# Fitting a Small Helical Binder to a DUF2262 Protein

## The starting design and how it sits

Our target is a DUF2262 domain-containing protein from Pseudoglutamicibacter cumminsii, possibly just one domain of it. Everything we are about to see, structures and outcomes alike, is a prediction with no experiment behind it.

The target sequence: MNYEFHDFETLVEIPGEGQVRLILSDDLDAAYAPLSPEMTARIAEALEKAPEWLAVARQRIREEFPDGEEPELTSVCVLSEPPEPLRFGVSFWLAEDRDHGRGLQFAATETEGYTVVEYGGAEVAFY

The starting design, a 64-residue minibinder: MTKEERKERLEKAKKRYKKLSEEMKFYQDNSPDKYSPSYVKVMMYERARLKRLKEKIEELEAEL

Here is the predicted structure of the unmutated complex.
Amino acid sequence: MNYEFHDFETLVEIPGEGQVRLILSDDLDAAYAPLSPEMTARIAEALEKAPEWLAVARQRIREEFPDGEEPELTSVCVLSEPPEPLRFGVSFWLAEDRDHGRGLQFAATETEGYTVVEYGGAEVAFY
Amino acid sequence: MTKEERKERLEKAKKRYKKLSEEMKFYQDNSPDKYSPSYVKVMMYERARLKRLKEKIEELEAEL
């Protein structure tokens, strides 16, 4: 998979979610050059595993809004680059809080999948 | 992080904040239906990004 970013953003297809914004944090050196094969591969793997971290994210949101409508994924923001472990944020639009949405940051691990390391308004997902 | 690295991050964040603010304003000024689900979702997304950048700018300025 080759990603072409404009202004640190691109559109990607996530099965079941449609087109979603994929963003690179401007704090990453990787955001200012073509992505390495290693960086490309780990982003592709995270997107392929979206059903796994979407389930975690939506469960967390449901703890706050147990009777709410299904949150809509709006973006994925890459927050780390090799050699650091993968860290990324995800943002959601919600009918229950249309102005603020919700966001989560995930840390990926080799053996335990995806751990939520921060939860809050959609801004938590970015930068 | 060094003081020089902190200043560089601050300048990048300010530049990005200005650019995203201008793009959001252009989108607002040129959108034909401000009640559409698409408009509402884009605005939530853009405001969230700007909020985060502003928080980052304030944090970096406080550390300098």

The binder meets the target with two helices. Along helix 1, its R9, K12 and R16 rest against the target's D27, Y32, F8 and D26, while its K19 pairs with the target's D7. Helix 2 covers more ground, running from the target's E72 and W93, past I23 and F126, to E123 and Y127. The site mixes aromatic rings with many acidic side chains, and the binder answers with plenty of lysine and arginine.

Each candidate is made from the best design so far, the current lead, and compared with it. Substitutions are always in the binder.

## Along helix 2

We begin with P37E, which is predicted to be harmless, though no help. The proline, at the start of helix 2, has no stable contact with the target, and the glutamate only grazes the target's W93. The binder's M44 picks up the target's D99. Position 37 appears peripheral enough to accept a charge, and the starting design remains the current lead.

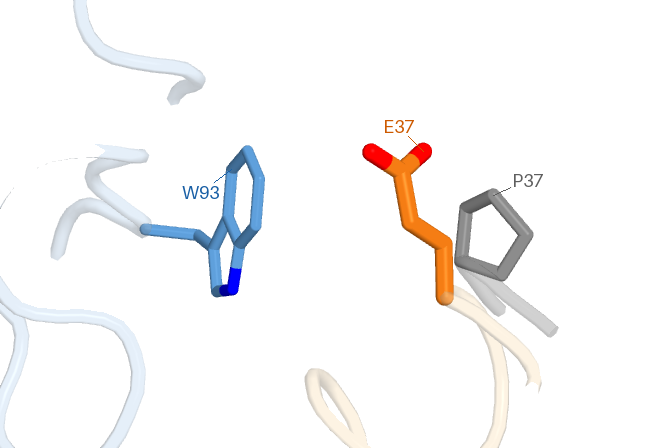
P37E beside the target's W93, with the old side chain in gray, the new one in orange and target residues in blue, as in all the close-ups. The close-ups each come from a single predicted structure, whose polar contacts are dashed; the text follows the consensus of the predictions, so the two can differ.

With K51A, predicted affinity falls. The lysine lies against the target's E123 and forms a salt bridge with it, whereas alanine is uncharged and hardly reaches that far. Losing the charge pair and its packing is the likely cost, so K51 stays.

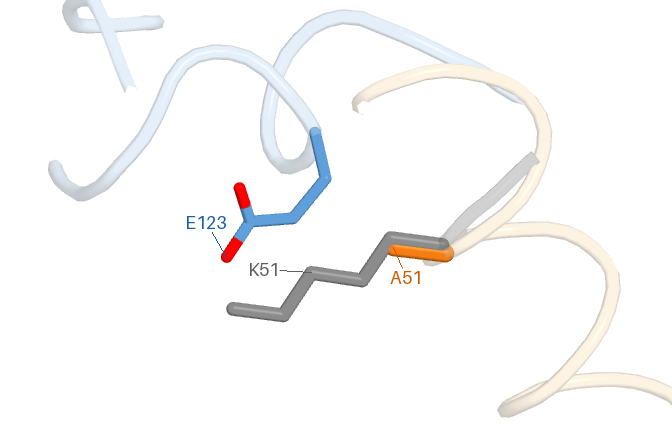
K51A and the target's E123.

Next door, R52D is predicted to be very harmful. The arginine lies across the target's E123, F126 and Y127 and hydrogen bonds to the backbone of both aromatic residues. With aspartate, no reliable binding pose emerges. A reasonable inference is that this acidic neighborhood repels a negative charge.

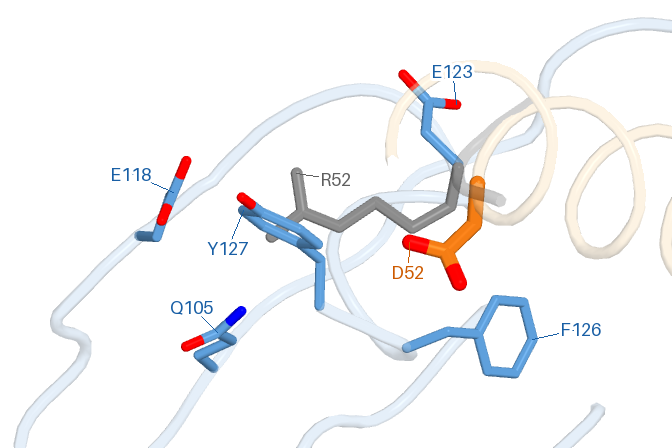
R52D with the target's Q105, E118, E123, F126 and Y127.

R52V, at the same position, leaves predicted affinity about where it was. Valine gives up the hydrogen bonds but still touches E123, F126 and Y127. Other contacts rearrange: the binder's R9 gains bonds to the target's D27 backbone and D29, and V40 meets the target's R98, while R16 loses D26 and R49 loses Y127. In this setting, neutral packing seems an adequate substitute, but without a gain we keep arginine.

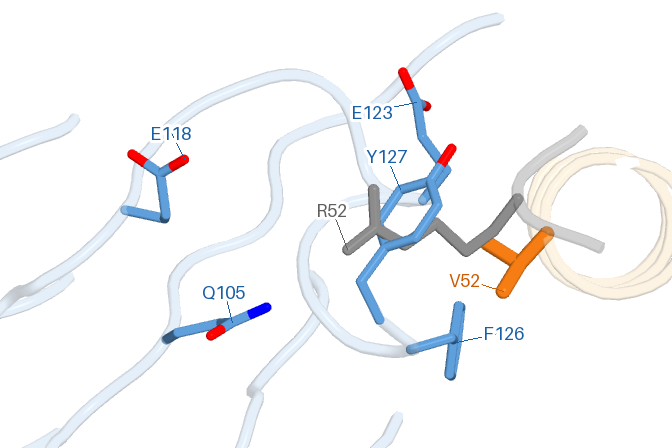
R52V among the target's E123, F126 and Y127, with Q105 and E118 also drawn.

For K41R, the predicted effect is neutral. Both side chains lie against the target's E72 and W93 and form a salt bridge with E72. Either long, positively charged residue apparently does this job, and the current lead is unchanged.

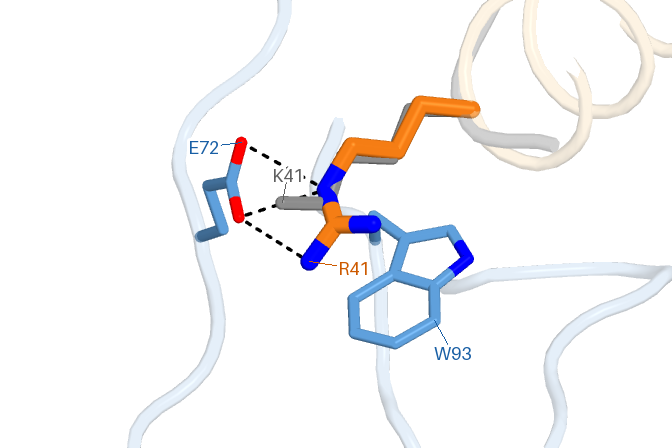
K41R with the target's E72 and W93.

Now take K41M/A48I/R49Y, whose predicted effect is strongly negative. No dependable pose comes out, so we can only consider what is at stake. Methionine cannot keep the salt bridge with the target's E72, and tyrosine cannot keep the one R49 makes with the target's E9. Isoleucine adds bulk where A48 sits against the target's A122, E123 and F126. Any of these could contribute, and none is carried forward.

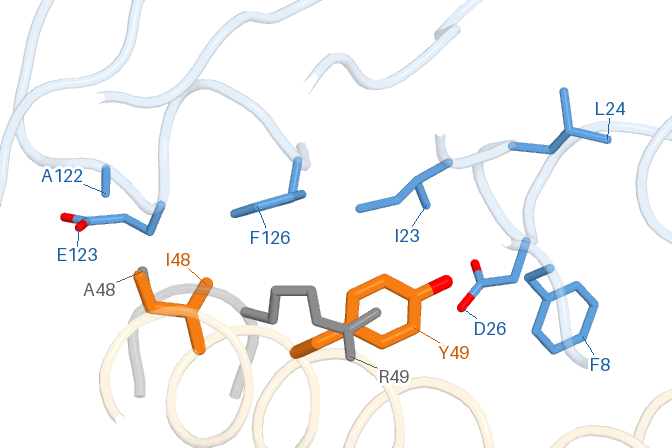
A48I/R49Y with nearby target residues, including I23, D26, A122, E123 and F126.

## Helix 1 and the contact with E123

Predicted affinity drops sharply with K12A/R16K/K51L. On helix 1, alanine loses the contact K12 has with the target's Y32. K16 only brushes the target's D26 and Y127, where arginine lay against F8 and D26. On helix 2, leucine still touches E123 but cannot form a salt bridge. The binder's Y45 gains a hydrogen bond to the target's E9, and R49 stops packing against Y127. The lost charge at 51 recalls K51A, but we cannot divide the blame among the substitutions, and the set is dropped.

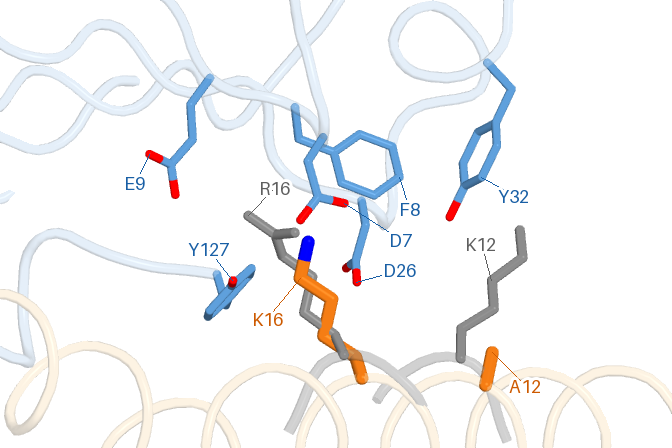
R16K/K12A with the target's D7, F8, E9, D26, Y32 and Y127.

## The face toward W93 and A122

A48L is predicted to do great harm. Alanine nestles against the target's A122, E123 and F126, but with leucine the binder adopts a different pose, and position 48 has no lasting contact at all. The helix probably comes too close to the target here to leave room for a larger side chain. We stay with alanine.

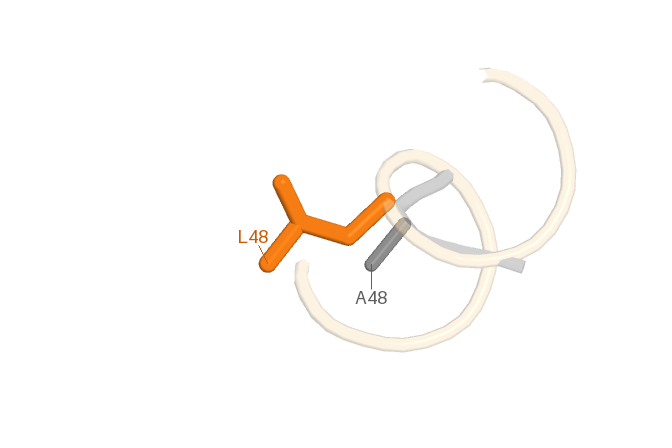
A48L, with the old binder laid onto the new pose and no target residue close enough to be drawn.

One turn back, M44V also makes predicted affinity fall steeply. Methionine reaches the target's W93 and its loop residues H100 and G101, and with valine the complex has no trustworthy pose. Both are hydrophobic, so shape is the likelier issue: a short, branched side chain may fail to follow a surface that suits a long, flexible one. M44 is retained.

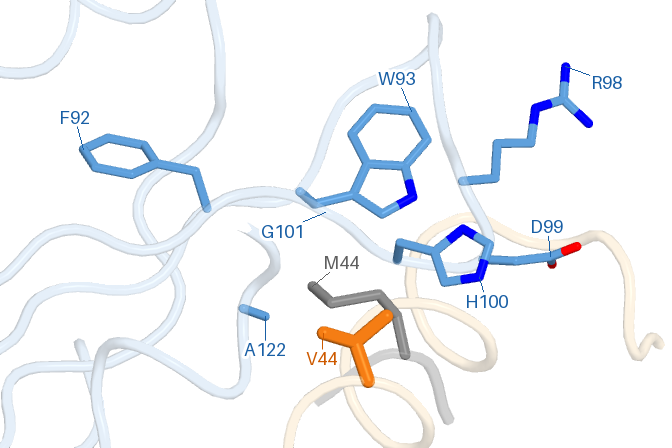
M44V amid target residues including W93, D99, H100 and G101.

The predicted effect of K41Y is heavily negative. Tyrosine touches the target's T74 and hydrogen bonds to its backbone, but the contacts with E72 and W93 are gone. The pose shifts, and the binder's Y45 and R49 lose the target's S75 and Y127, respectively. Since arginine is tolerated here, the position seems to want a flexible, positive side chain. The starting design is still the current lead.

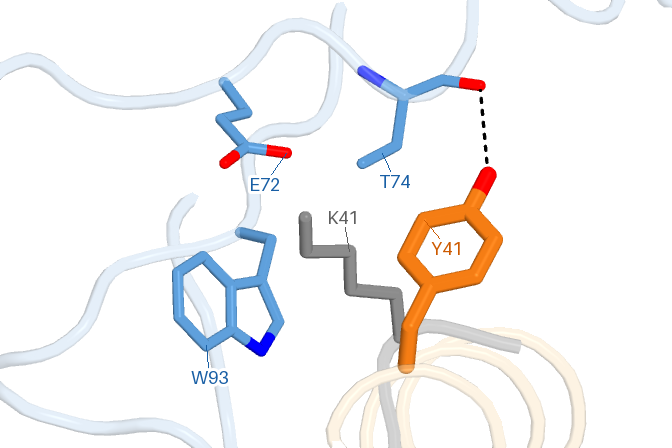
K41Y with the target's E72, T74 and W93.

## Around F8, D26 and D27

On helix 1, A13V is predicted to be helpful. Alanine only skims the target's D26, while valine settles against F8, a natural partner for a hydrophobic side chain. The binder's R9 gains a salt bridge with the target's D29 and contact with Y32, and R16 moves from D26 to D7. The binder's E23 no longer sits close to the like-charged D7, although R49 loses its hydrogen bond to Y127. The added packing and this reseating plausibly both contribute, and the candidate becomes the current lead.

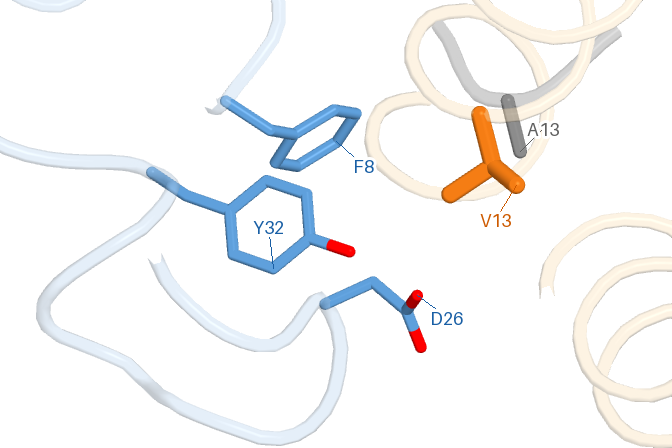
A13V with the target's F8, D26 and Y32, the old binder laid onto the new pose.

On this background, R52K lowers predicted affinity. In the current lead, R52 forms salt bridges with the target's D26 and D27, lies against F126 and Y127, and hydrogen bonds to the F126 backbone. Lysine keeps all but that hydrogen bond, and the binder's R9 and R49 gain contacts with D29 and D26. The lost bond may matter in this pose, but valine did without it earlier, so the contacts do not fully explain the result. Arginine stays.

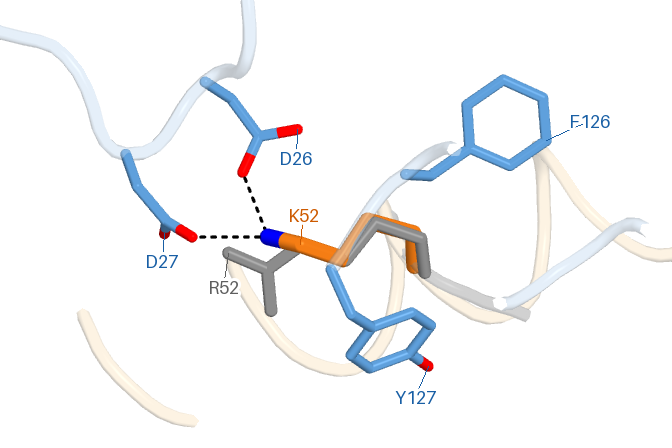
R52K with the target's D26, D27, F126 and Y127.

With R16K alone, predicted affinity rises. In the current lead, R16 touches the target's D7 and F8 and pairs with E9, but it also lies near the target's positively charged R21. Lysine keeps those favorable contacts, adds packing against E9 and is no longer close to R21, which suggests relief of repulsion. We saw this substitution in a harmful trio before V13 was present, a reminder that company and background matter. The current lead now carries A13V/R16K.

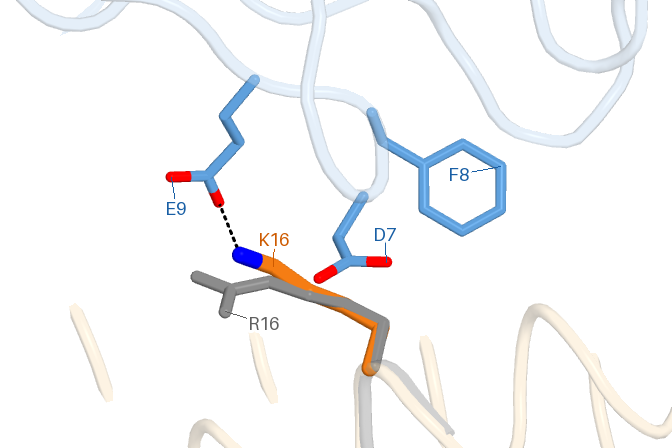
R16K with the target's D7, F8 and E9.

## The R98 loop and the patch around I23

Y35D/M44W/R52K is predicted to be severely harmful. Position 35, in the binder's loop, keeps its backbone hydrogen bond to the target's R98. Tryptophan at 44 retains W93 and D99 but trades H100 and G101 for F92 and A122, while the binder's A48 loses A122. K52 keeps its salt bridges but loses F126, and small gains by R9 and V13 do not compensate. Crowding by tryptophan is plausible, but R52K is already unfavorable alone and no candidate isolates the other substitutions. The current lead stands.

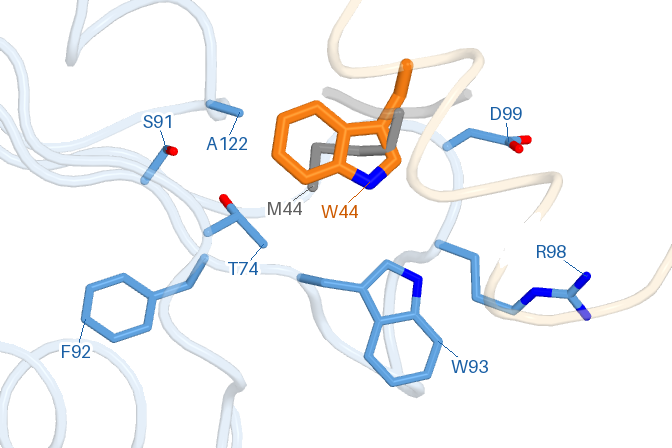
M44W with target residues including F92, W93, R98, D99 and A122.

For V40S/Y45F/E55N, the predicted effect is positive. Serine keeps valine's contact with the target's R98 and adds hydrogen bonds to W93 and R98, while the binder's S36 gains a backbone hydrogen bond to R98. Phenylalanine gives up the hydrogen bond Y45 makes to the target's E9 in the current lead, but still lies against R21, I23, S75 and F126. Asparagine keeps the hydrogen bond from position 55 to Y127, with less packing, and removes a negative charge facing an acidic target. We cannot credit any one change, and all three enter the current lead.

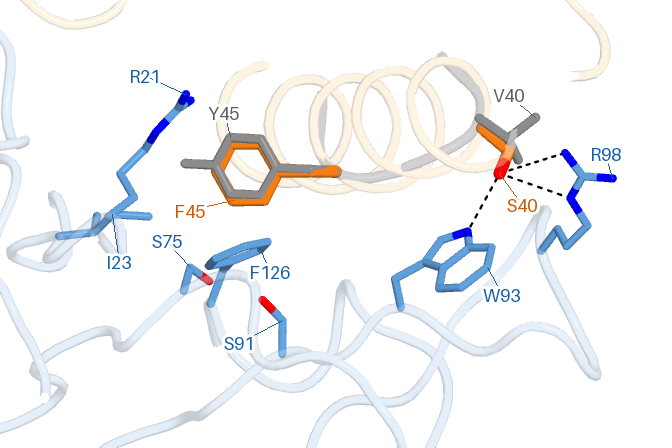
Y45F/V40S with target residues including R21, I23, S75, W93, R98 and F126.

F45M is predicted to be harmless, with no clear benefit. Methionine keeps the target's R21 and picks up T74, but leaves I23, S75 and F126. Meanwhile, the binder's E46 pairs with R21 and K51 touches E123, which may offset those losses. A ring is evidently not essential here, though the current lead keeps its phenylalanine.

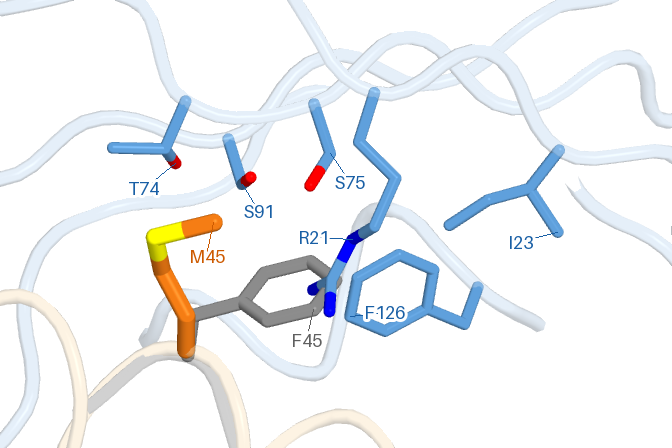
F45M with the target's R21, I23, T74, S75, S91 and F126.

## What this target asks of a binder

The best design overall is A13V/R16K/V40S/Y45F/E55N. Its predicted affinity is far above that of the start, and its interface is modelled with confidence.

Its sequence: MTKEERKERLEKVKKKYKKLSEEMKFYQDNSPDKYSPSYSKVMMFERARLKRLKNKIEELEAEL

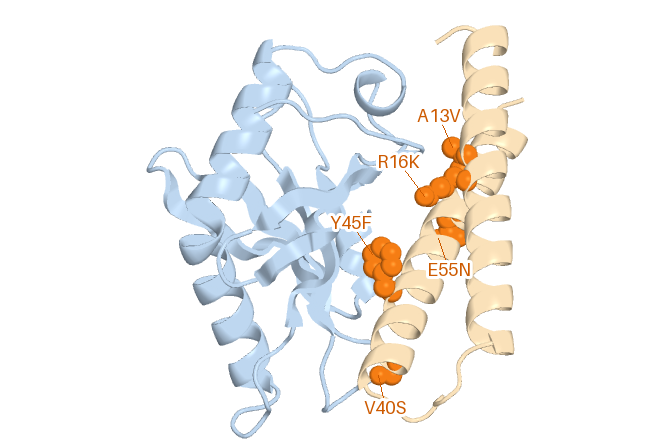
The whole final complex, with the target in pale blue, the binder in pale orange and side chains that differ from the start as orange spheres.

At the center of the binder's helix 2, the predictions favor a precise fit: flexible methionine at 44 against the target's W93 and neighboring loop, and small alanine at 48 against A122 and E123. Position 45 is more forgiving, taking an aromatic ring or methionine. On helix 1, they favor valine at 13 against F8 and, alongside it, lysine at 16 beside E9.

Around that center, the favored design matches the target's acids with positive charges. The binder's R9 pairs with D29, K19 with D7, K41 with E72, R49 with E9, and R52 with D26 and D27. Arginine also serves at 41. Lysine at 51 is preferred to alanine in the starting design, though it makes no steady contact in the final one. The small polar S40 and N55 supply hydrogen bonds, with the caveat that they are only tested together with F45.

The predictions argue against leucine at 48, valine at 44, tyrosine at 41, and aspartate at 52, where even lysine falls short of arginine. What they favor is a closely fitted hydrophobic center, bordered by positive charges that reach the target's acids while staying clear of its R21.